# Nanobody design against a molybdopterin-binding protein

The target was a molybdopterin-binding protein from Alphaproteobacteria.

Target sequence: MQTSTRNTYRCTVTKITQGAVNAEIDLALPDGQRLAAVITERSAQDMGLSEGAEVFALVKATFIMLMAGDAPGRVSACNRLAGRVSARKDGPVNSEIILDLGTGNTITAIVTRASADSLGLAPGATATALFKASHVILALP

Starting nanobody, numbered sequentially along the chain: DVQLVESGGGLVQPGGSLRLSCAASESIASIYLLAWYRQGPGEQRELVAVILSDGDTGYADSVKGRFTISRDNAKNMVYLLMSNLRPEDTAVYYCNRNRRGPWGQGTQVTVSS

In silico complex, binder last:
């Protein structure tokens, strides 16, 4: 079994939109940045989520797409976090990219080395992390 | 309900290491999220680390880089390896299914010179 550390953020629930099968959970980080999670309605009920509750939001580094710059064009990804590359570690096939989001938060993405090269992802470069709300996992603090 | 029994706590000096164990009464292979929590004197119980059924982990900022959570589904065990311990890590440590189900008695960790 392969293991990895997911990106983990302490968030506050700001809005819950209930659907028949899924719940959409709007989240705020302490620095004011916003995230969204989509979980099953059953999970939301089991967790007892309410507005104002604190949660941990987790997302795999491999589920994160990177785009160069701080303003992605026509990508309809649900979560968008702009940052600056603070570190890059290359493997044979993949590169681990750490974005500094400001205010002490970082996000780690694992992308192909070819993509990292073609996008110019080197320390100091601006990039935006994109990931689906359905790939965000919530844990109770 | 799965019963979870914590062990492995003790007295340790600052900078020391300790491995906590959490024994499950039933198979944990299908349990999606298992976590370690801790409660310091006069404080609320707080999440320390999570481990998912796919083996991925998450950590509170206060312990990131010092603690490692792991699971052994064959032995129905969850572990917490704590390194570079600090006095503020002093607490009773608990294992739980994302705050679901009964809490065990916990295991005391005391970091003191």
């Amino acid at each position: 079994m392969q293991t990895s550390t997911r990106n983990t953020y302490r968030c506050t629930v700001t809005k819950i939109t209930q659907g028949a099968v899924n719940a959409e959970i709007d989240l705020a980080l302490p620095d004011g940045q916003r995230l969204a999670a989509v979980i099953t309605e059953r999970s939301a009920q089991d967790m007892g989520l309410s507005e104002g509750a604190e949660v941990f939001a987790l997302v795999k580094a491999t589920f994160i797409m990177l785009m160069a710059g701080d303003a992605p064009g026509r990508v309809s990804a649900c979560n968008r976090l702009a940052g600056r590359v603070s570190a890059r570690k290359d493997g044979p096939v993949n590169s681990e990219i750490i974005l500094d989001l400001g205010t002490g938060n970082t996000i780690t993405a694992i992308v192909t080395r070819a993509s990292a090269d073609s996008l110019g992802l080197a320390p100091g470069a601006t990039a935006t992390a994109l990931f689906k709300a359905s790939h965000v996992i919530l844990a109770l603090p | 309900d799965v019963q979870l029994v914590e062990s492995g706590g003790g007295l340790v000096q600052p900078g020391g290491s300790l491995r906590l164990s959490c024994a499950a009464s039933e198979s944990i292979a299908s349990i999606y999220l298992l976590a370690w929590y801790r409660q310091g004197p006069g404080e609320q119980r707080e999440l320390v680390a999570v481990i998912l059924s796919d083996g991925d982990t998450g950590y509170a900022d206060s312990v990131k880089g010092r603690f490692t959570i792991s699971r052994d589904n064959a032995k129905n065990m969850v572990y917490l390896l704590m390194s570079n311990l600090r006095p503020e890590d002093t607490a009773v440590y608990y294992c739980n299914r994302n705050r679901r189900g009964p809490w065990g008695q916990g295991t005391q960790v005391t970091v003191s010179s």

Every structure and binding outcome here is a computed prediction, and none comes from an experiment.

## Ser53 to Phe, Asp56 to Gln, Thr57 to His, Gly58 to Thr

With these four swaps in the binder's CDR2, computed binding went down sharply, and no reliable complex emerged. Asp56 had formed salt bridges with the target's Arg6 and Lys60, while Thr57 had paired backbones with its Ser4 and Arg6. Neutral glutamine cannot form salt bridges, which may have contributed. The starting nanobody remained the working design.

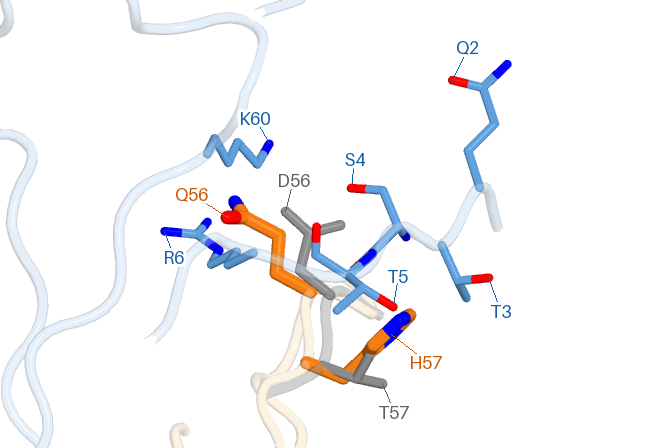
Asp56 to Gln and Thr57 to His on the earlier pose near the target's Ser4, Arg6 and Lys60, with old side chains gray, new ones orange and target residues blue. Here and below, any dashes link polar atoms that lie close in one sampled model; a bond that most other predictions lack is treated as absent in the text.

## Asp54 to Trp, Arg100 to Tyr

Predicted affinity decreased steeply for this pair of aromatic swaps. Asp54 in CDR2 had made salt bridges to the target's Arg6 and Lys60, and Arg100 in CDR3 to its helix residue Asp46. Removing complementary charges from both loops plausibly explains why the mutant found no convincing placement.

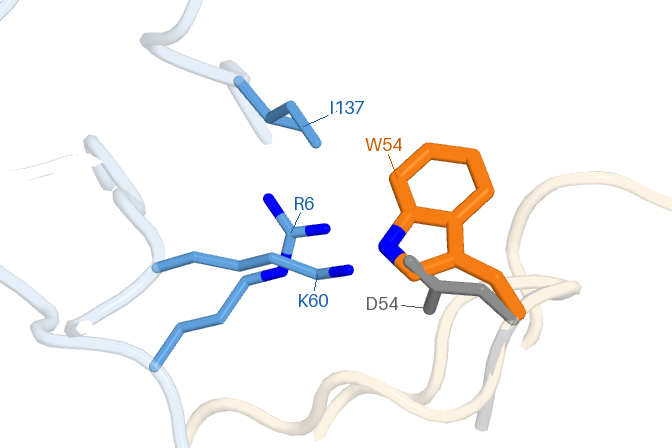
Asp54 to Trp on the earlier pose, beside the target's Arg6 and Lys60.

## Tyr32 to Phe, Gly55 to Arg, Asp56 to Glu, Thr57 to Pro

One swap in CDR1 and three in CDR2 sent computed binding far down, leaving the pose uncertain. Tyr32 had rested against the target's Ile137. Glu56 preserved the negative charge, but Arg55 added a positive one near a basic patch. Proline also lacks a backbone NH, so Pro57 probably disrupted the pairing with the target's N-terminal segment.

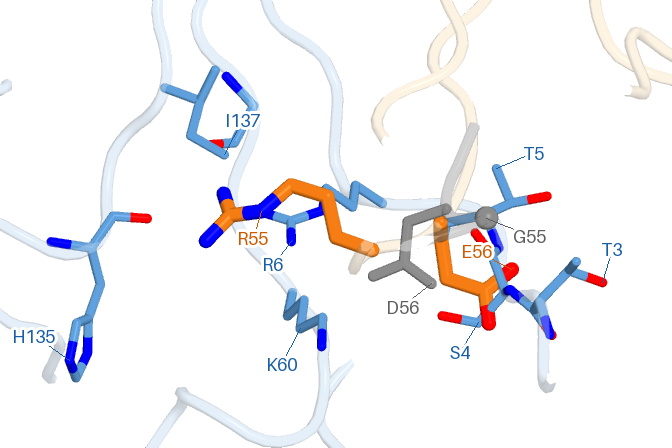
Asp56 to Glu and Gly55 to Arg on the earlier pose, near the target's Ser4, Arg6 and Lys60.

## Leu33 to Ile, Ser53 to Leu, Thr57 to Asn, Asn98 to Phe

These swaps, spread over all three binding loops, greatly decreased predicted affinity. Leu33 had touched the target's Ala139, and Asn98 had hydrogen-bonded to the backbone of its Leu140. A phenylalanine side chain cannot make that bond, though without a trustworthy pose no single swap could be blamed.

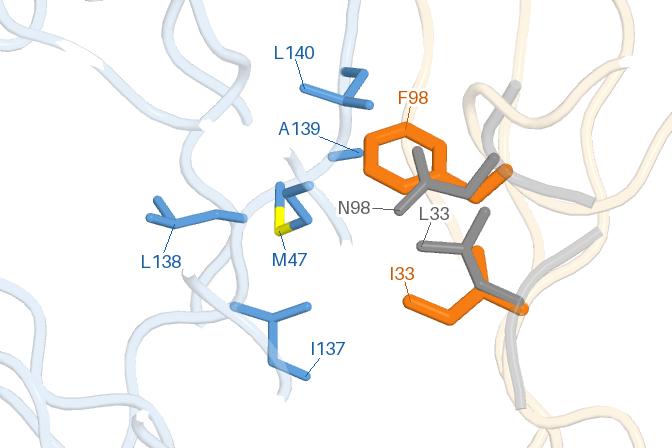
Asn98 to Phe and Leu33 to Ile on the earlier pose, by the target's Ala139 and Leu140.

## Tyr32 to Lys, Thr57 to Asp

Placing these charges in CDR1 and CDR2 made computed binding go down heavily. The binder gave up the ring that had met the target's Ile137 and the threonine that had hydrogen-bonded to its Thr5. No dependable pose showed whether either loss mattered.

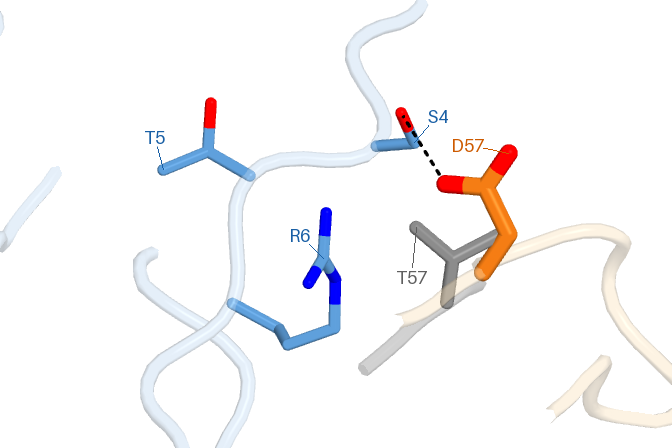
Thr57 to Asp, alongside the target's Ser4, Thr5 and Arg6.

## Asp54 to Tyr, Tyr59 to Arg

A large decrease in predicted affinity followed these CDR2 swaps, and the docking became unclear. Asp54's charge, which had faced the target's Arg6 and Lys60, was gone, as was the Tyr59 ring that had lain against its Thr5. A more positive loop probably suited this basic surface poorly. The working design was still the original.

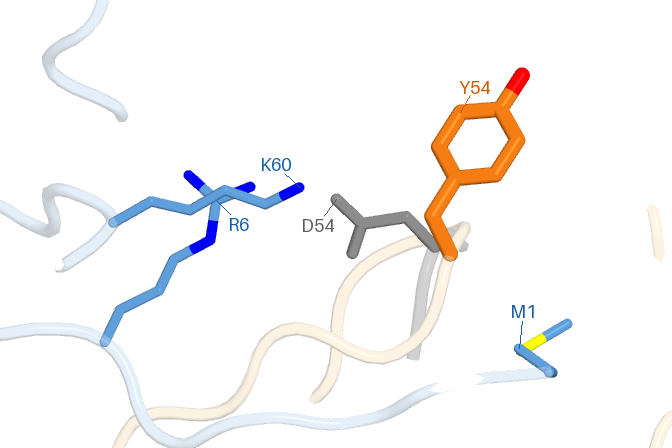
Asp54 to Tyr on the earlier pose, next to the target's Arg6 and Lys60.

## Leu52 to Asp, Arg99 to Ile

With these swaps in CDR2 and CDR3, computed binding went up, and the mutant became the working design. Leu52 had leaned on the target's Arg6, whereas Asp52 only grazed its Ile137. Arg99 had engaged the target's Leu140 and Pro141, whereas Ile99 lay against its Asp46.

The pose shifted. The binder's Tyr32 reached the target's Ile39 and Leu138 backbone, and Leu33 reached its Ile137, while Asp54 lost its salt bridge to the target's Arg6. The benefit may have come from this repositioning.

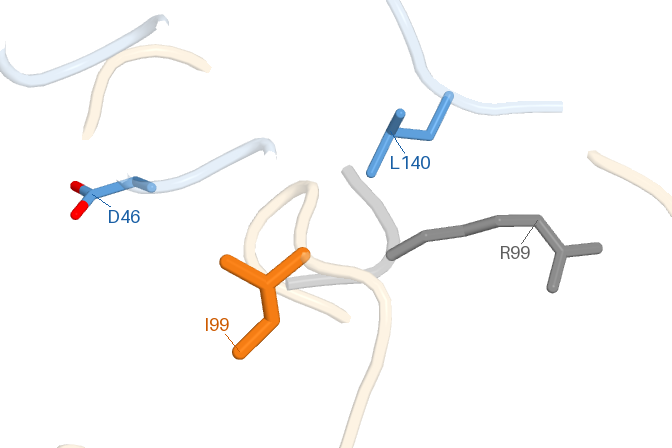
Arg99 to Ile, with the old binder laid onto the new pose, near the target's Asp46 and Leu140.

## Val50 to Leu, Asp52 to Leu

Two leucines in CDR2 decreased predicted affinity sharply, with no credible complex. Val50 had only brushed the target's Leu58 and Ala139, and Asp52 its Ile137. Leucine would seem to suit such nonpolar neighbors, so the contacts did not explain the drop.

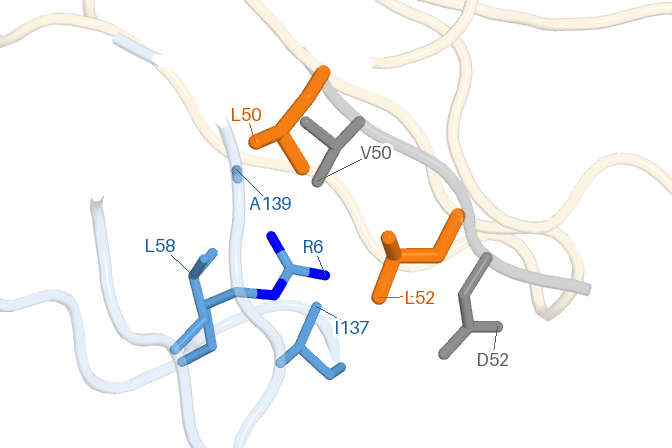
Val50 to Leu and Asp52 to Leu, near the target's Leu58, Ile137 and Ala139.

## Ser30 to Asp, Leu33 to Met, Asp52 to Ala, Ile99 to Gly

Computed binding went far down with this set, and the placement was unresolved. The binder's Ser30 had made no lasting contact, but Leu33 had covered the target's Ile137 and Ala139, and Ile99 had met its Asp46. Flexible methionine and a glycine with no side chain may have loosened both contacts.

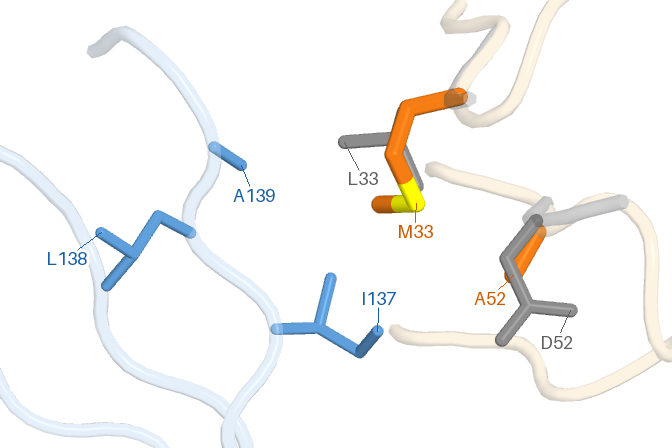
Leu33 to Met and Asp52 to Ala on the earlier pose, by the target's Ile137 and Ala139.

## Val50 to Leu, Ile99 to Arg

Enlarging CDR2 position 50 while restoring the CDR3 arginine brought a steep decrease in predicted affinity. Val50 had skimmed the target's Leu58, and Ile99 had sat against its Asp46. Arginine looks a natural partner for that acid, yet no reliable pose formed, and the cause remained unclear.

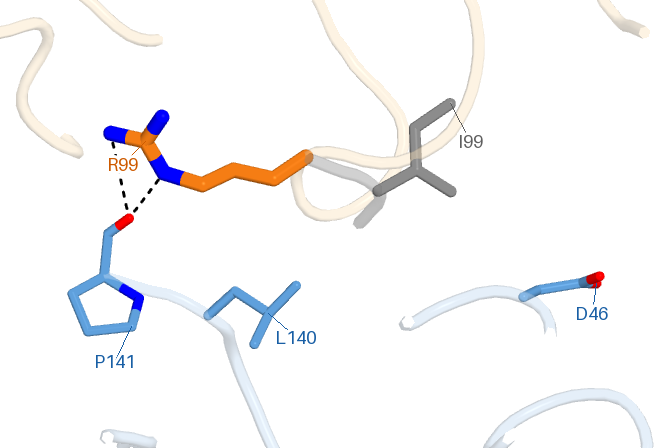
Ile99 to Arg, with the target's Asp46, Leu140 and Pro141.

## Asp52 to Val, Ile99 to Gly

For this mutant, computed binding went down a long way and the model gave no firm placement. Asp52 had offered little contact to lose. Gly99, however, removed the side chain touching the target's Asp46 and may have made CDR3 too mobile.

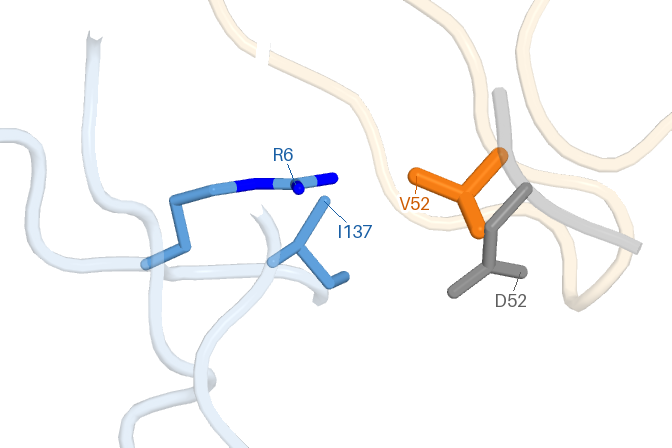
Asp52 to Val, near the target's Arg6 and Ile137.

## Leu33 to Met, Asp52 to Ala, Gly58 to Ala, Ile99 to Gly

Predicted affinity decreased markedly under these four swaps, again without a settled pose. The binder's Gly58 had lacked a steady partner, so altered packing at the target's Ile137, Ala139 and Asp46 seemed the likelier cause. Every Gly99 mutant had also lost Asp52, so their effects could not be separated. The Asp52 and Ile99 version stayed the working design.

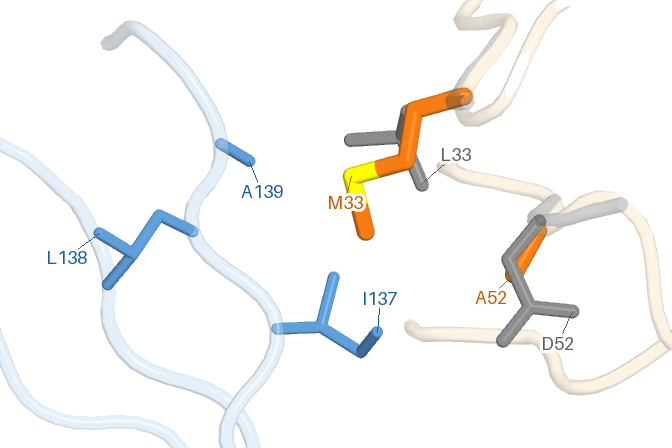
Leu33 to Met and Asp52 to Ala on the earlier pose, facing the target's Ile137, Leu138 and Ala139.

## Tyr32 to Lys, Asp52 to Leu

These swaps in CDR1 and CDR2 sent computed binding strongly up, giving a new working design. Lys32 held no steady contact, abandoning those Tyr32 had made with the target's Ile39, Ile137 and Leu138. Leu52 again rested on the target's Arg6, the binder's Asp54 gained salt bridges to that arginine and Lys60, and framework Leu47 met the target's Met1.

A better charge fit in CDR2 may have outweighed the losses, which included a salt bridge from the binder's Arg97 to the target's Asp46. Both swaps had appeared in poorly scoring mutants, so their value apparently depended on context.

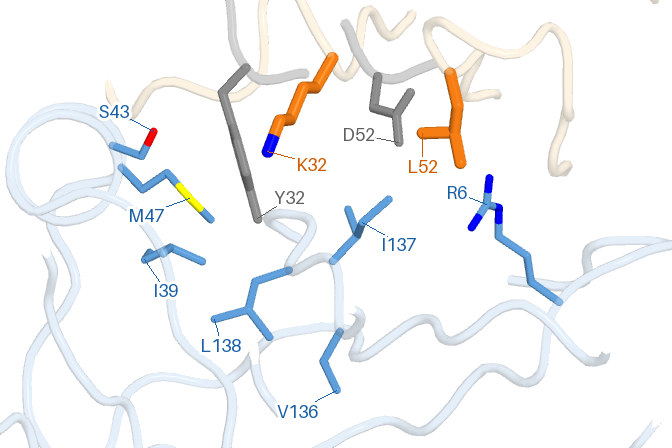
Tyr32 to Lys and Asp52 to Leu, with the target's Arg6, Ile39, Ile137 and Leu138.

## Ile99 to His, Arg100 to Leu

Exchanging these CDR3 neighbors decreased predicted affinity greatly and left the complex in doubt. Ile99 had touched the target's Asp46, and Arg100 had hydrogen-bonded to the backbone at its Asp46 and Gly48. Leucine's short, nonpolar side chain was perhaps a poor match for this polar helix end.

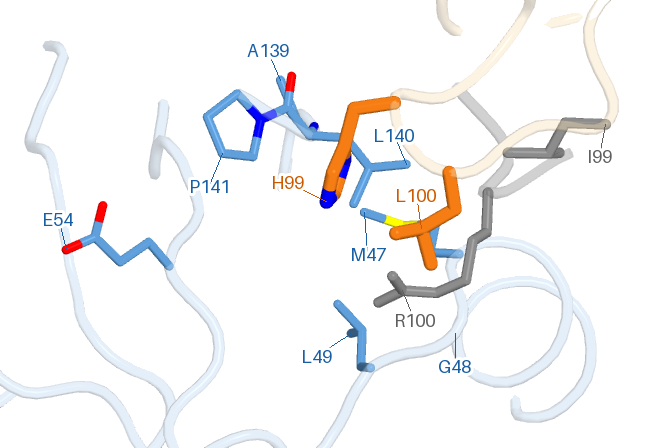
Ile99 to His and Arg100 to Leu on the earlier pose, near the target's Met47, Gly48 and Leu140.

## Val50 to Leu, Asp56 to Leu, Thr57 to Tyr, Gly58 to Trp

With four bulky swaps in CDR2, computed binding went down drastically and no clear pose survived. Asp56 had hydrogen-bonded to the target's Thr5 and formed a salt bridge with its Arg6, neither possible for a leucine side chain. Thr57 and Gly58 had only skirted the target's N-terminus, where large rings may not have fitted.

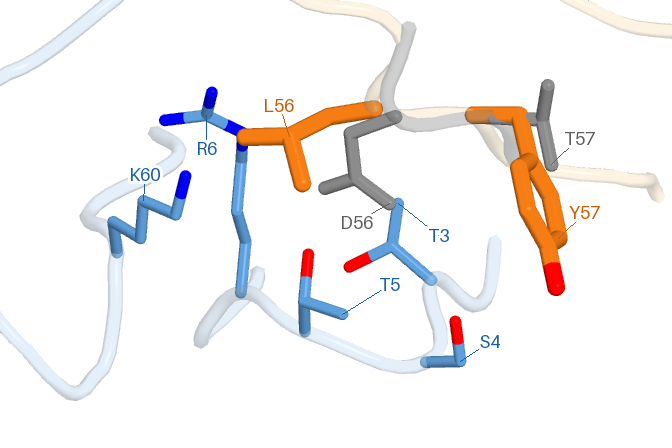
Asp56 to Leu and Thr57 to Tyr on the earlier pose, along the target's Ser4, Thr5 and Arg6.

## Val50 to Leu, Thr57 to Asp, Ile99 to Arg, Gly101 to Asp

Predicted affinity increased with these swaps in CDR2 and CDR3, and the mutant became the working design. Leu50 settled on the target's Leu58, whereas valine had touched its Met1. Asp57 paired backbones with the target's Ser4, which threonine had merely grazed. Arg99 lay on the target's Leu140 and hydrogen-bonded to its Pro141 backbone, replacing isoleucine's contact with its Asp46. Asp101, like the glycine, had no steady partner.

Meanwhile, the binder's Leu52 moved to the target's Ile137, and Asp54 lost its salt bridge to the target's Arg6. Leu50, Asp57 and Arg99 had each featured in steep declines, so the gain probably belonged to the combination.

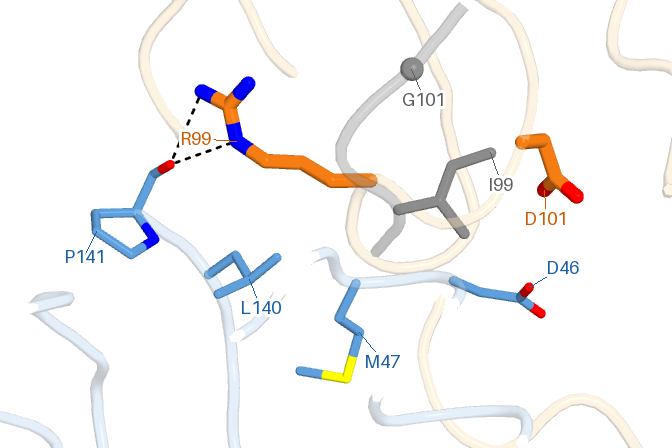
Ile99 to Arg and Gly101 to Asp, near the target's Asp46, Leu140 and Pro141.

## What the predictions favor

That last mutant was the best overall, with a confidently modelled interface and computed binding far above the start. It retained four net swaps: Tyr32 to Lys, Val50 to Leu, Thr57 to Asp and Gly101 to Asp.

Final sequence: DVQLVESGGGLVQPGGSLRLSCAASESIASIKLLAWYRQGPGEQRELVALILSDGDDGYADSVKGRFTISRDNAKNMVYLLMSNLRPEDTAVYYCNRNRRDPWGQGTQVTVSS

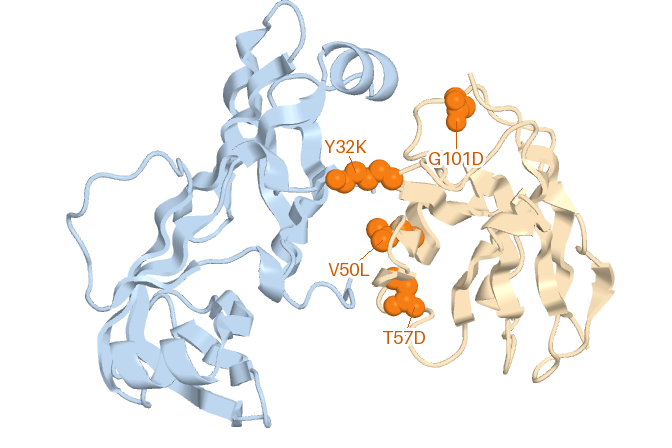
The whole final complex, with the target pale blue, the binder pale orange and side chains differing from the start as orange spheres.

The predictions favored acidic side chains at binder positions 54 and 56, facing the target's Lys60, and backbone pairing from positions 57 and 59 to its Ser4 and Gln2. Leucines at binder positions 33, 47, 50 and 52 covered the target's nonpolar strand residues Ala139, Phe56, Leu58 and Ile137, respectively. In CDR3, Asn98 and Arg99 supplied hydrogen bonds to the target's C-terminal backbone, while Arg100 paired with its Asp46.

The predictions disfavored mutants that replaced the binder's Asp54, Asp56, Asn98 or Arg100, put large rings in CDR2, or placed glycine at position 99. None of these swaps was tested alone, so they are best avoided as likely risks, with each judged alongside the residues around it.